# Shaping a minibinder against a bacterial transglutaminase domain

The target is a transglutaminase domain-containing protein from the Terrabacteria group, and the sequence shown may be just one of its domains.

Target sequence: MTGIDYATPGPFTDLSSVPSDALGSVPCDADGIVRVASTLIVHPFDTARLELPEARFADNQLRHAAQIVAAVLRLDGAPLHVPRPAARRVVGTCRHFTVLTVALLRLHGIPARARCGFGTYFQPGFGMDHWVVEHHRDGRWVRTDAQFLGGTVVPHPEDLADGLFLTGGEA

The starting design, a helical minibinder of 78 residues: SDSPYDQLYEEVKRMLKRYFPEQFGNLGPKDRETIRRVADAIIADGEAEKVTFDVLMNALAKATDDPALQDYVNRHNN

Structure prediction before any mutation:
Amino acid sequence: MTGIDYATPGPFTDLSSVPSDALGSVPCDADGIVRVASTLIVHPFDTARLELPEARFADNQLRHAAQIVAAVLRLDGAPLHVPRPAARRVVGTCRHFTVLTVALLRLHGIPARARCGFGTYFQPGFGMDHWVVEHHRDGRWVRTDAQFLGGTVVPHPEDLADGLFLTGGEA
Amino acid sequence: SDSPYDQLYEEVKRMLKRYFPEQFGNLGPKDRETIRRVADAIIADGEAEKVTFDVLMNALAKATDDPALQDYVNRHNN
Repeated sequence: MTGIDYATPGPFTDLSSVPSDALGSVPCDADGIVRVASTLIVHPFDTARLELPEARFADNQLRHAAQIVAAVLRLDGAPLHVPRPAARRVVGTCRHFTVLTVALLRLHGIPARARCGFGTYFQPGFGMDHWVVEHHRDGRWVRTDAQFLGGTVVPHPEDLADGLFLTGGEA
Repeated sequence: SDSPYDQLYEEVKRMLKRYFPEQFGNLGPKDRETIRRVADAIIADGEAEKVTFDVLMNALAKATDDPALQDYVNRHNN
């Protein structure tokens, strides 16, 4: 009985300005969508050895998923499902991973929302302010961190185990 | 006019804002103190002439007690 429809785009997650050809290759399932998002953005810290020009760091100011997709396509015009090497990804933070992932999930009718909380998987005994995605699957909200997909920072970032990411009620 | 120290301070600030936007995107007094301590460590190590990412990370390891910044340093060193 919520008044919020997590499967419908909001102002920051609306992709109606993006050409349908660019979106049409994105998988229709949550795991595929999260994987696509994980290959389109790179965190600034992870660019240190790439020697990117200063202009590449201006995308940190982007706030809308459609702006992020436009920036992705300006860097590499391949269909969105094609993984980009880190040097051809949009430079963005956990917020950018989150807003893009929510937008793509909602585009396919998957209930999804952003969550701000504390990630506990950075150092033992330490919680760090962080943003993740929750998407609804089979009666539960699955917590997903596309930023760390395919890495070793946290086990199973596609479905974070209880206690790895904490909201204010859980802290 | 800008001293060599002021020039180093601004370069360290620029680099920290670039690579750690969550921590340095909105500078408070603690952030400014961290920038000064990083600059001081770079000077002490004789590296002020060319501040590379590796120079920055080494100085940050000496300059910060912020757990989030220490996590980034630890990931760089591995």

The binding site combines greasy surfaces with charged ones. A helical stretch of the target presents P44, F45 and A48, which meet the binder's helices 1, 3 and 4 and the loop after helix 1. Target E54 and R49 form salt bridges with the binder, H43 and T93 lie against that loop, and F122, F126 and M128 face helix 4.

Every structure here, like every gain, loss or absence of change, is an estimate from computation and has not been measured. Each variant is made from the running best, initially the starting design, and compared with it.

## Around target F45

The first variant carries R75N, in helix 4 of the binder, where the arginine only grazes target F45, F148 and V153. The mutation is predicted to be harmless but brings no advantage, so R75 stays. The variant cannot be placed on the target with confidence, which leaves the asparagine's contacts unknown. The arginine's faint contacts may simply contribute little in this design.

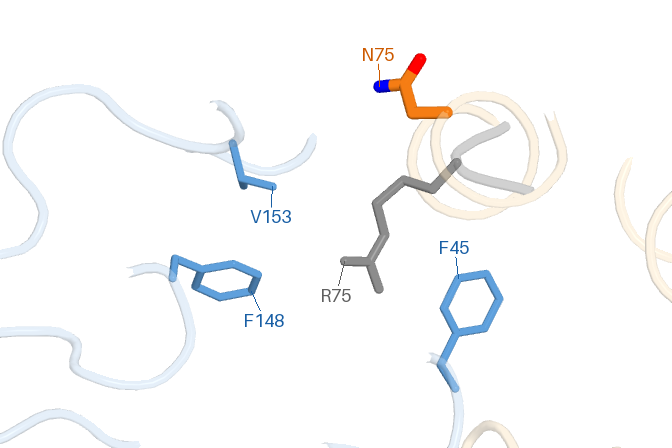
R75N, with the old side chain in gray, the new one in orange, and target F45, F148 and V153 in blue. In every panel, a dashed line is a polar contact in that particular model; the description keeps to bonds found in a majority of the models.

F20M changes a residue in the binder's loop, where the phenylalanine rests against target F45. The modelled interaction gets much stronger, and this variant becomes the running best. Methionine also lies against F45, while neighbouring binder Y19 gains a hydrogen bond from its backbone to that of F45. A plausible reading is that the flexible side chain preserves the hydrophobic contact while letting the two backbones settle together in a way the rigid ring does not.

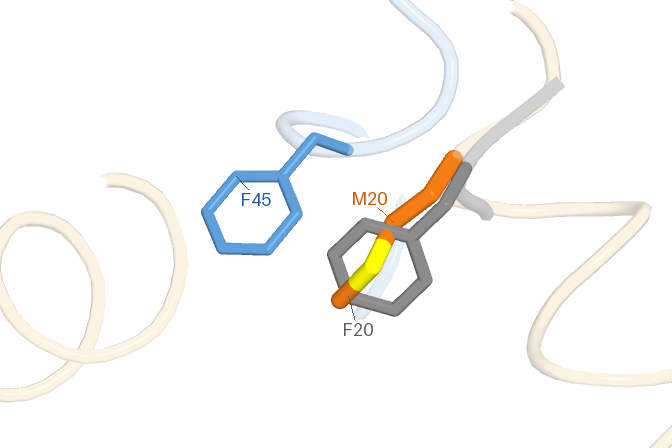
Binder mutation F20M beside target F45.

## The charged residues E54 and R49

In helix 1, R18H replaces an arginine that lies along target E54 and F57 and forms a salt bridge with E54. The result is a far poorer predicted binder and is set aside. No reliable bound arrangement emerges for it. Histidine is shorter and mostly uncharged at neutral pH, so it probably cannot reproduce the pairing with the glutamate.

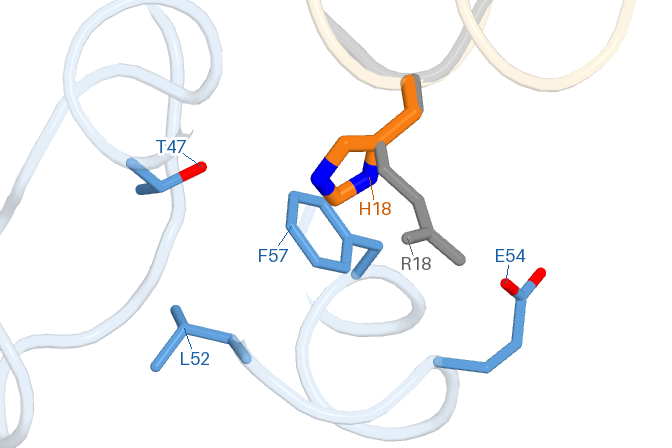
R18H overlaid on the earlier design's pose, with target T47, L52, E54 and F57.

R18N puts a small polar amide in place of the same arginine, the partner of target E54 and F57. This is expected to reduce affinity sharply, and R18 is retained. How the variant would sit on the target is uncertain. Asparagine can donate hydrogen bonds, but that appears to be no substitute for arginine's reach and positive charge.

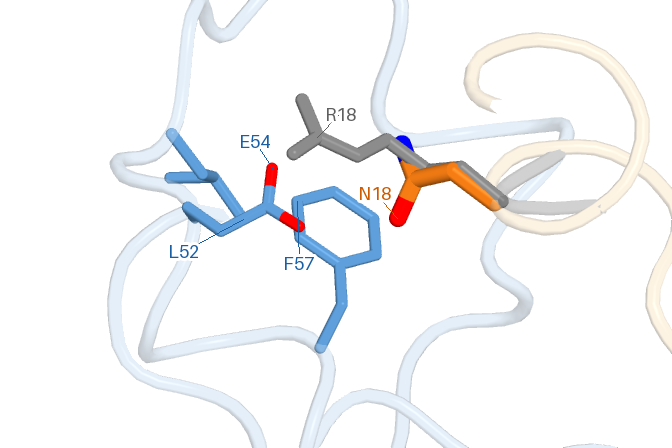
R18N superimposed on the earlier design's pose, near target L52, E54 and F57.

Near the end of helix 4, H76Y alters a histidine that makes only glancing contact with target F45. The mutation is predicted to be helpful and joins F20M in the running best. The tyrosine leans against target R49. Aromatic rings often associate well with arginine side chains, and the longer residue probably reaches a surface that histidine leaves unused.

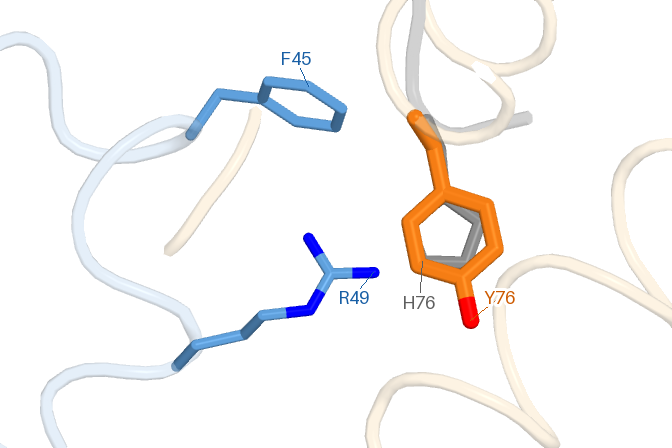
H76Y shown with target F45 and R49.

R18V introduces a short, branched hydrophobic residue where the binder's arginine rests on target E54 and F57. The modelled interaction becomes much weaker, so the running best is unchanged. The bound structure is too uncertain to assign contacts to the valine. It likely offers too little length to cover F57, and it has no charge to complement E54.

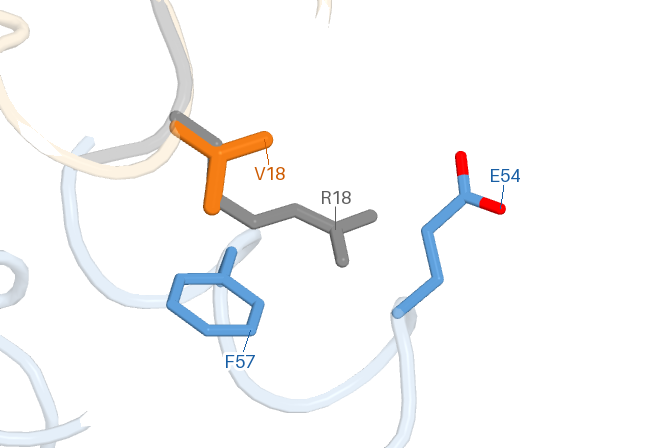
R18V laid onto the earlier design's pose, beside target E54 and F57.

## The polar patch at H43 and T93

In the binder's loop, E22I replaces a glutamate that touches target H43 and T93 and is hydrogen bonded to H43. The mutation is predicted to be harmful and is not kept. Isoleucine retains only the T93 contact. Elsewhere, binder Y19 comes away from target F57, and binder Y76 from target R49. A hydrocarbon side chain cannot hydrogen bond to histidine, and losing that link may shift the binder enough to disturb other contacts.

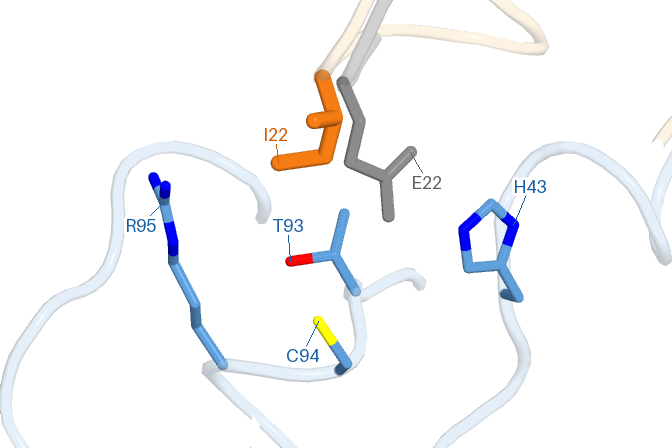
E22I among target H43, T93, C94 and R95.

## The aromatic surfaces at F122 and F57

D71W exchanges a small acidic residue in helix 4 for a large aromatic one. The aspartate sits against target F122 and M128. This mutation is expected to enhance affinity greatly, and the running best now carries F20M, H76Y and D71W.

The tryptophan spreads across target F122, Q123, M128, F148 and V153 and forms a hydrogen bond to the backbone of F122. Other binder residues gain contacts too: Y19 with target F45, A68 with F126, and Y72 with M128. Binder N74 loses a hydrogen bond to target Q123, and binder Y76 leaves R49. Covering a largely hydrophobic patch with a broad ring, in place of a charge that prefers water, seems to outweigh those losses easily.

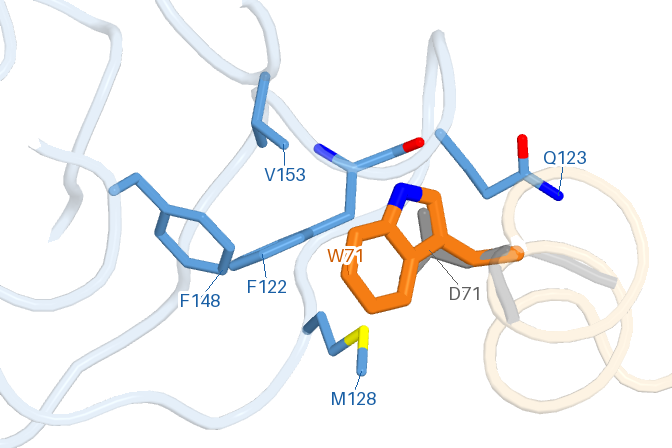
D71W with target F122, Q123, M128, F148 and V153.

R18F places an aromatic ring in helix 1, where the arginine contacts target F57 and is salt-bridged to E54. The variant is a much poorer predicted binder and is dropped. Phenylalanine does find hydrophobic partners in target P44 and F57, but it no longer engages E54. Taken with the histidine, asparagine and valine variants, this suggests that packing alone is insufficient here and that a long, positively charged side chain matters.

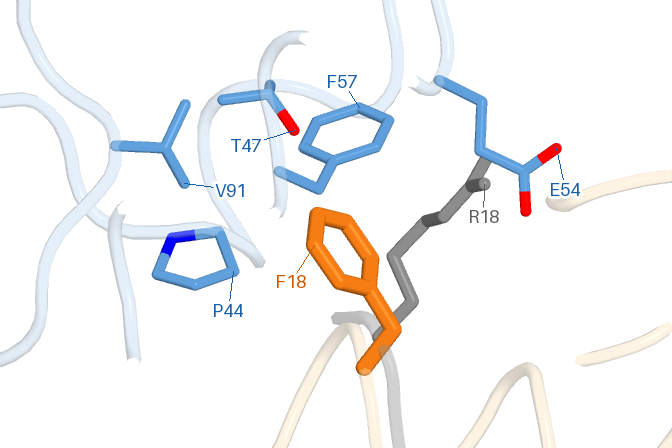
R18F with target P44, T47, E54, F57 and V91.

W71F shrinks the binder ring that spans target F122, Q123, M128, F148 and V153 and bonds to the F122 backbone. Predicted affinity hardly moves, and W71 remains in the running best. Phenylalanine keeps most of the packing but gives up M128 and the hydrogen bond. Binder A68 and Y72 also lose touch with M128, while target Q123 trades a hydrogen bond with the backbone of binder P67 for one with N74. Aromatic coverage therefore looks more important at position 71 than tryptophan's own hydrogen bond.

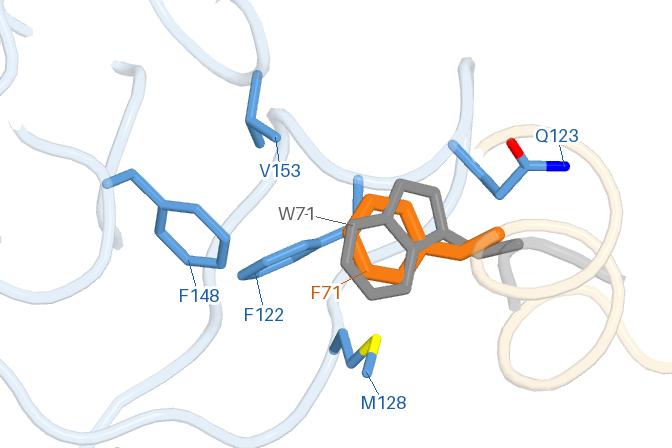
W71F against target F122, Q123, M128, F148 and V153.

## Contacts with R49, Q123 and F126

In helix 3, D54P removes an aspartate that forms a salt bridge with target R49. The modelled interaction is about as strong as before, and the running best keeps D54. Proline makes no lasting contact with the target, but binder Y76 now settles against target F45 and R49. Either that packing compensates, or the salt bridge is worth little, as is common for charge pairs exposed to water.

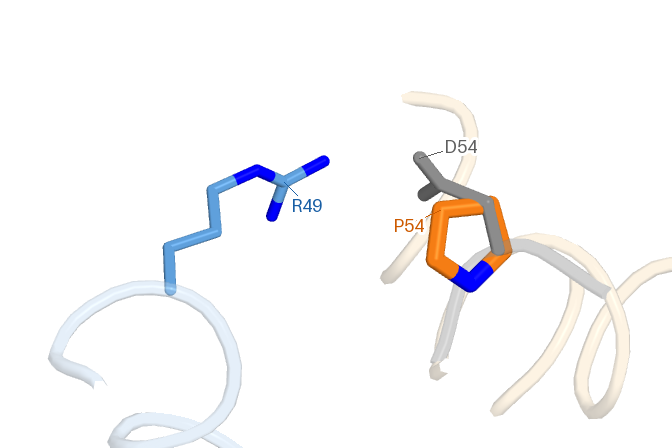
D54P next to target R49.

N74K lengthens a helix 4 side chain that, in the running best, only brushes target Q123. The predicted effect is neutral, so the mutation is not carried forward. Lysine does form a hydrogen bond with Q123. Such a bond may do little more than repay the cost of displacing water and restraining a flexible side chain.

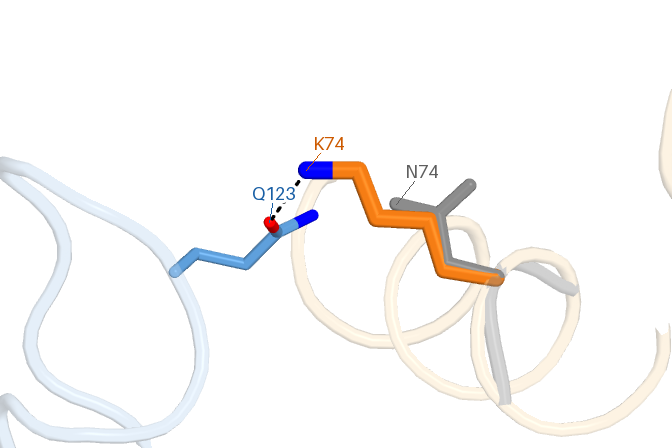
N74K next to target Q123.

P67A alters a helix 4 proline that rests on target F126 and hydrogen bonds through its backbone to Q123. It is predicted to be harmless, with no gain to displace the running best. Alanine preserves both interactions, although binder A68 and Y72 slip away from target M128. A backbone bond needs no particular side chain, and a methyl group seems to be enough against F126.

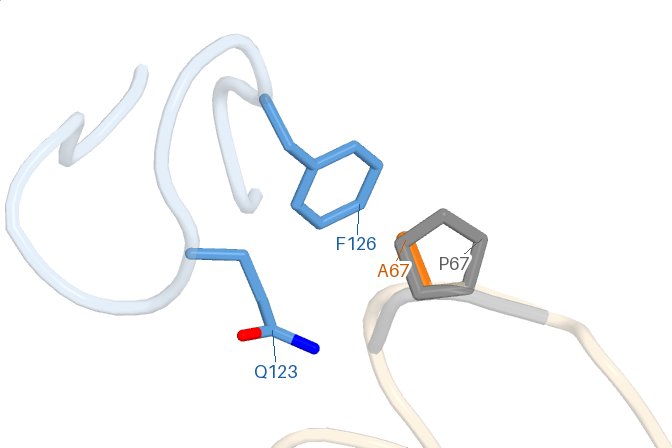
P67A with target Q123 and F126.

## The binder loop against P44 and T93

P21N changes the loop proline that nestles against target P44 and T93. The mutation is expected to reduce affinity, and P21 stays. Asparagine forms a hydrogen bond to target N60 but abandons the proline's packing, and binder Y72 loses contact with target M128. The new polar link apparently fails to make up for the fit or stiffness of the proline ring.

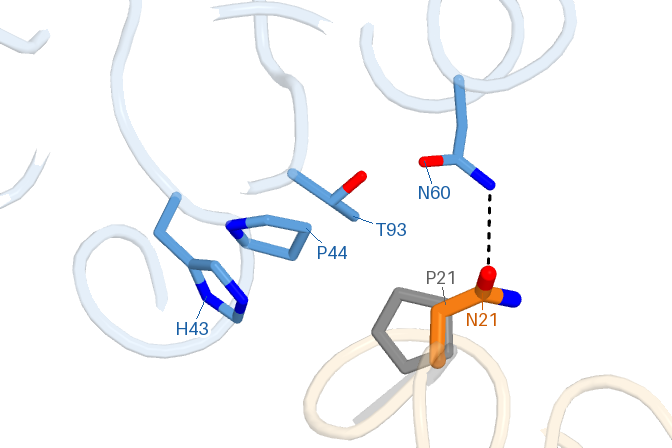
P21N among target H43, P44, N60 and T93.

P21Q puts a longer amide in place of that proline, again at the contact with target P44 and T93. This variant is also a poorer predicted binder than the running best and is left behind. Glutamine touches P44 and N60 and hydrogen bonds to N60, yet misses T93. Both amides sacrifice the T93 contact and proline's restraint on the backbone, and either loss could account for the results.

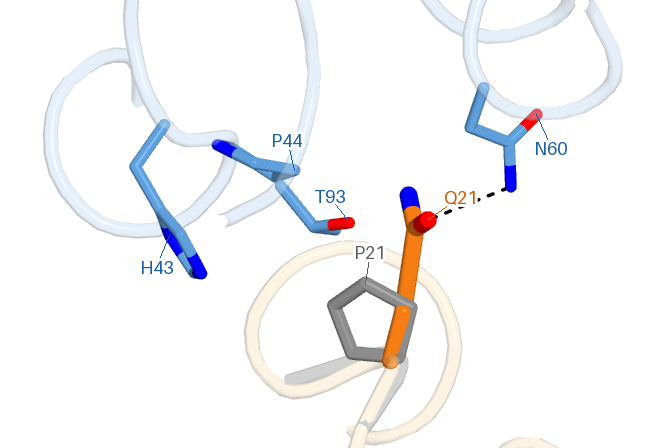
P21Q among target H43, P44, N60 and T93.

## Helix 4 beside Q123 and F45

Q70F adds an aromatic ring to helix 4 at a glutamine that scarcely reaches target Q123. The modelled interaction gets weaker, so Q70 is kept. Phenylalanine makes equally slight contact with Q123. Meanwhile the backbone of binder P67 loses its hydrogen bond to Q123, binder W71 loses its packing on that residue, and binder A68 parts from target M128. With no surface of its own to cover, the ring may merely unsettle its neighbours.

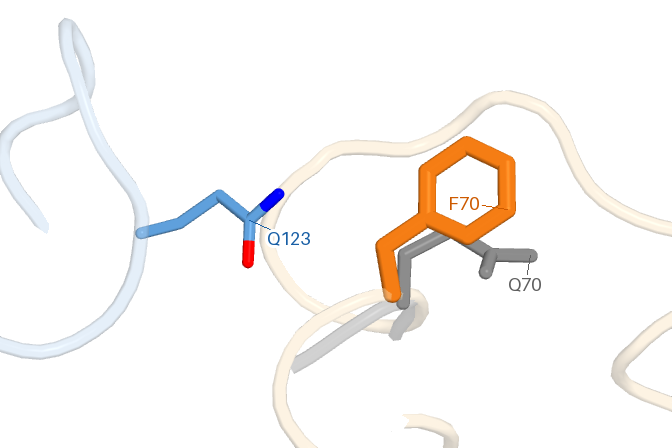
Q70F beside target Q123.

Y72W enlarges a binder aromatic residue that lies against target F45 and M128. Affinity is expected to stay much the same, and the running best retains Y72. Tryptophan holds on to F45 and exchanges M128 for target H43, while binder Y76 gains contact with F45. The larger ring seems to redistribute the packing without improving it overall.

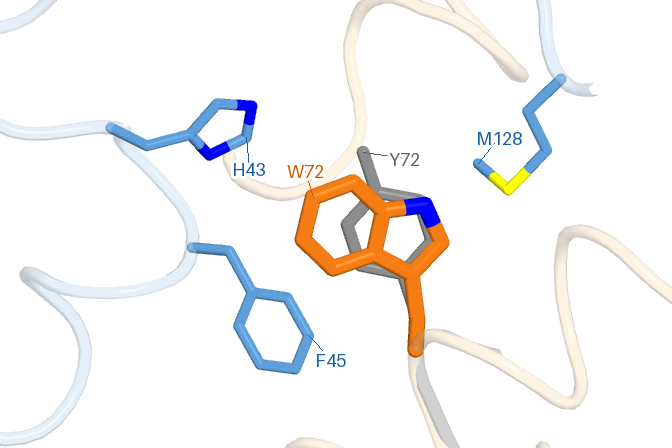
Y72W with target H43, F45 and M128.

## The interface as a whole

The best design overall combines F20M, D71W and H76Y and is a far better predicted binder than the start, with a confidently modelled interface.

Final sequence: SDSPYDQLYEEVKRMLKRYMPEQFGNLGPKDRETIRRVADAIIADGEAEKVTFDVLMNALAKATDDPALQWYVNRYNN

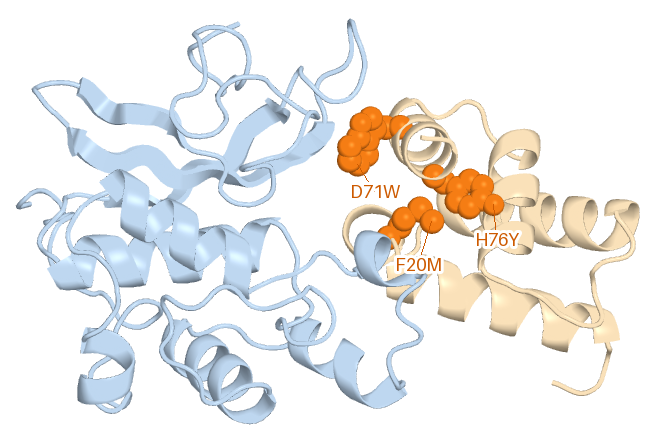
The final complex, with the target in pale blue, the binder in pale orange, and the side chains that differ from the start as orange spheres.

## What this target wants from a binder

The predictions favor hydrophobic coverage of two target surfaces. Around F45, binder Y19, M20, F53, M57 and Y72 supply packing, joined by R75, which also pairs with target D46. Flexible methionine is much preferred to phenylalanine at position 20. On the patch formed by target F122, F148 and V153, binder position 71 calls for an aromatic ring, with tryptophan and phenylalanine serving about equally. Tyrosine is favored over histidine at position 76, although its contact with target R49 comes and goes and is absent from the final model.

Beside these surfaces, the predictions favor specific partners: arginine at binder position 18 for target E54 and F57, proline at 21 for P44 and T93, and hydrogen-bonding glutamate at 22 for H43. Binder positions 54, 67, 72, 74 and 75 each tolerate the replacement tried, without predicted benefit.

The changes to avoid, on these estimates, are shorter uncharged residues at 18, amides at 21, a hydrophobic residue such as isoleucine at 22, and a bulky ring at 70. An added side-chain hydrogen bond does not by itself improve predicted binding, and an added ring is favored only where it has a surface to cover and displaces no important polar partner.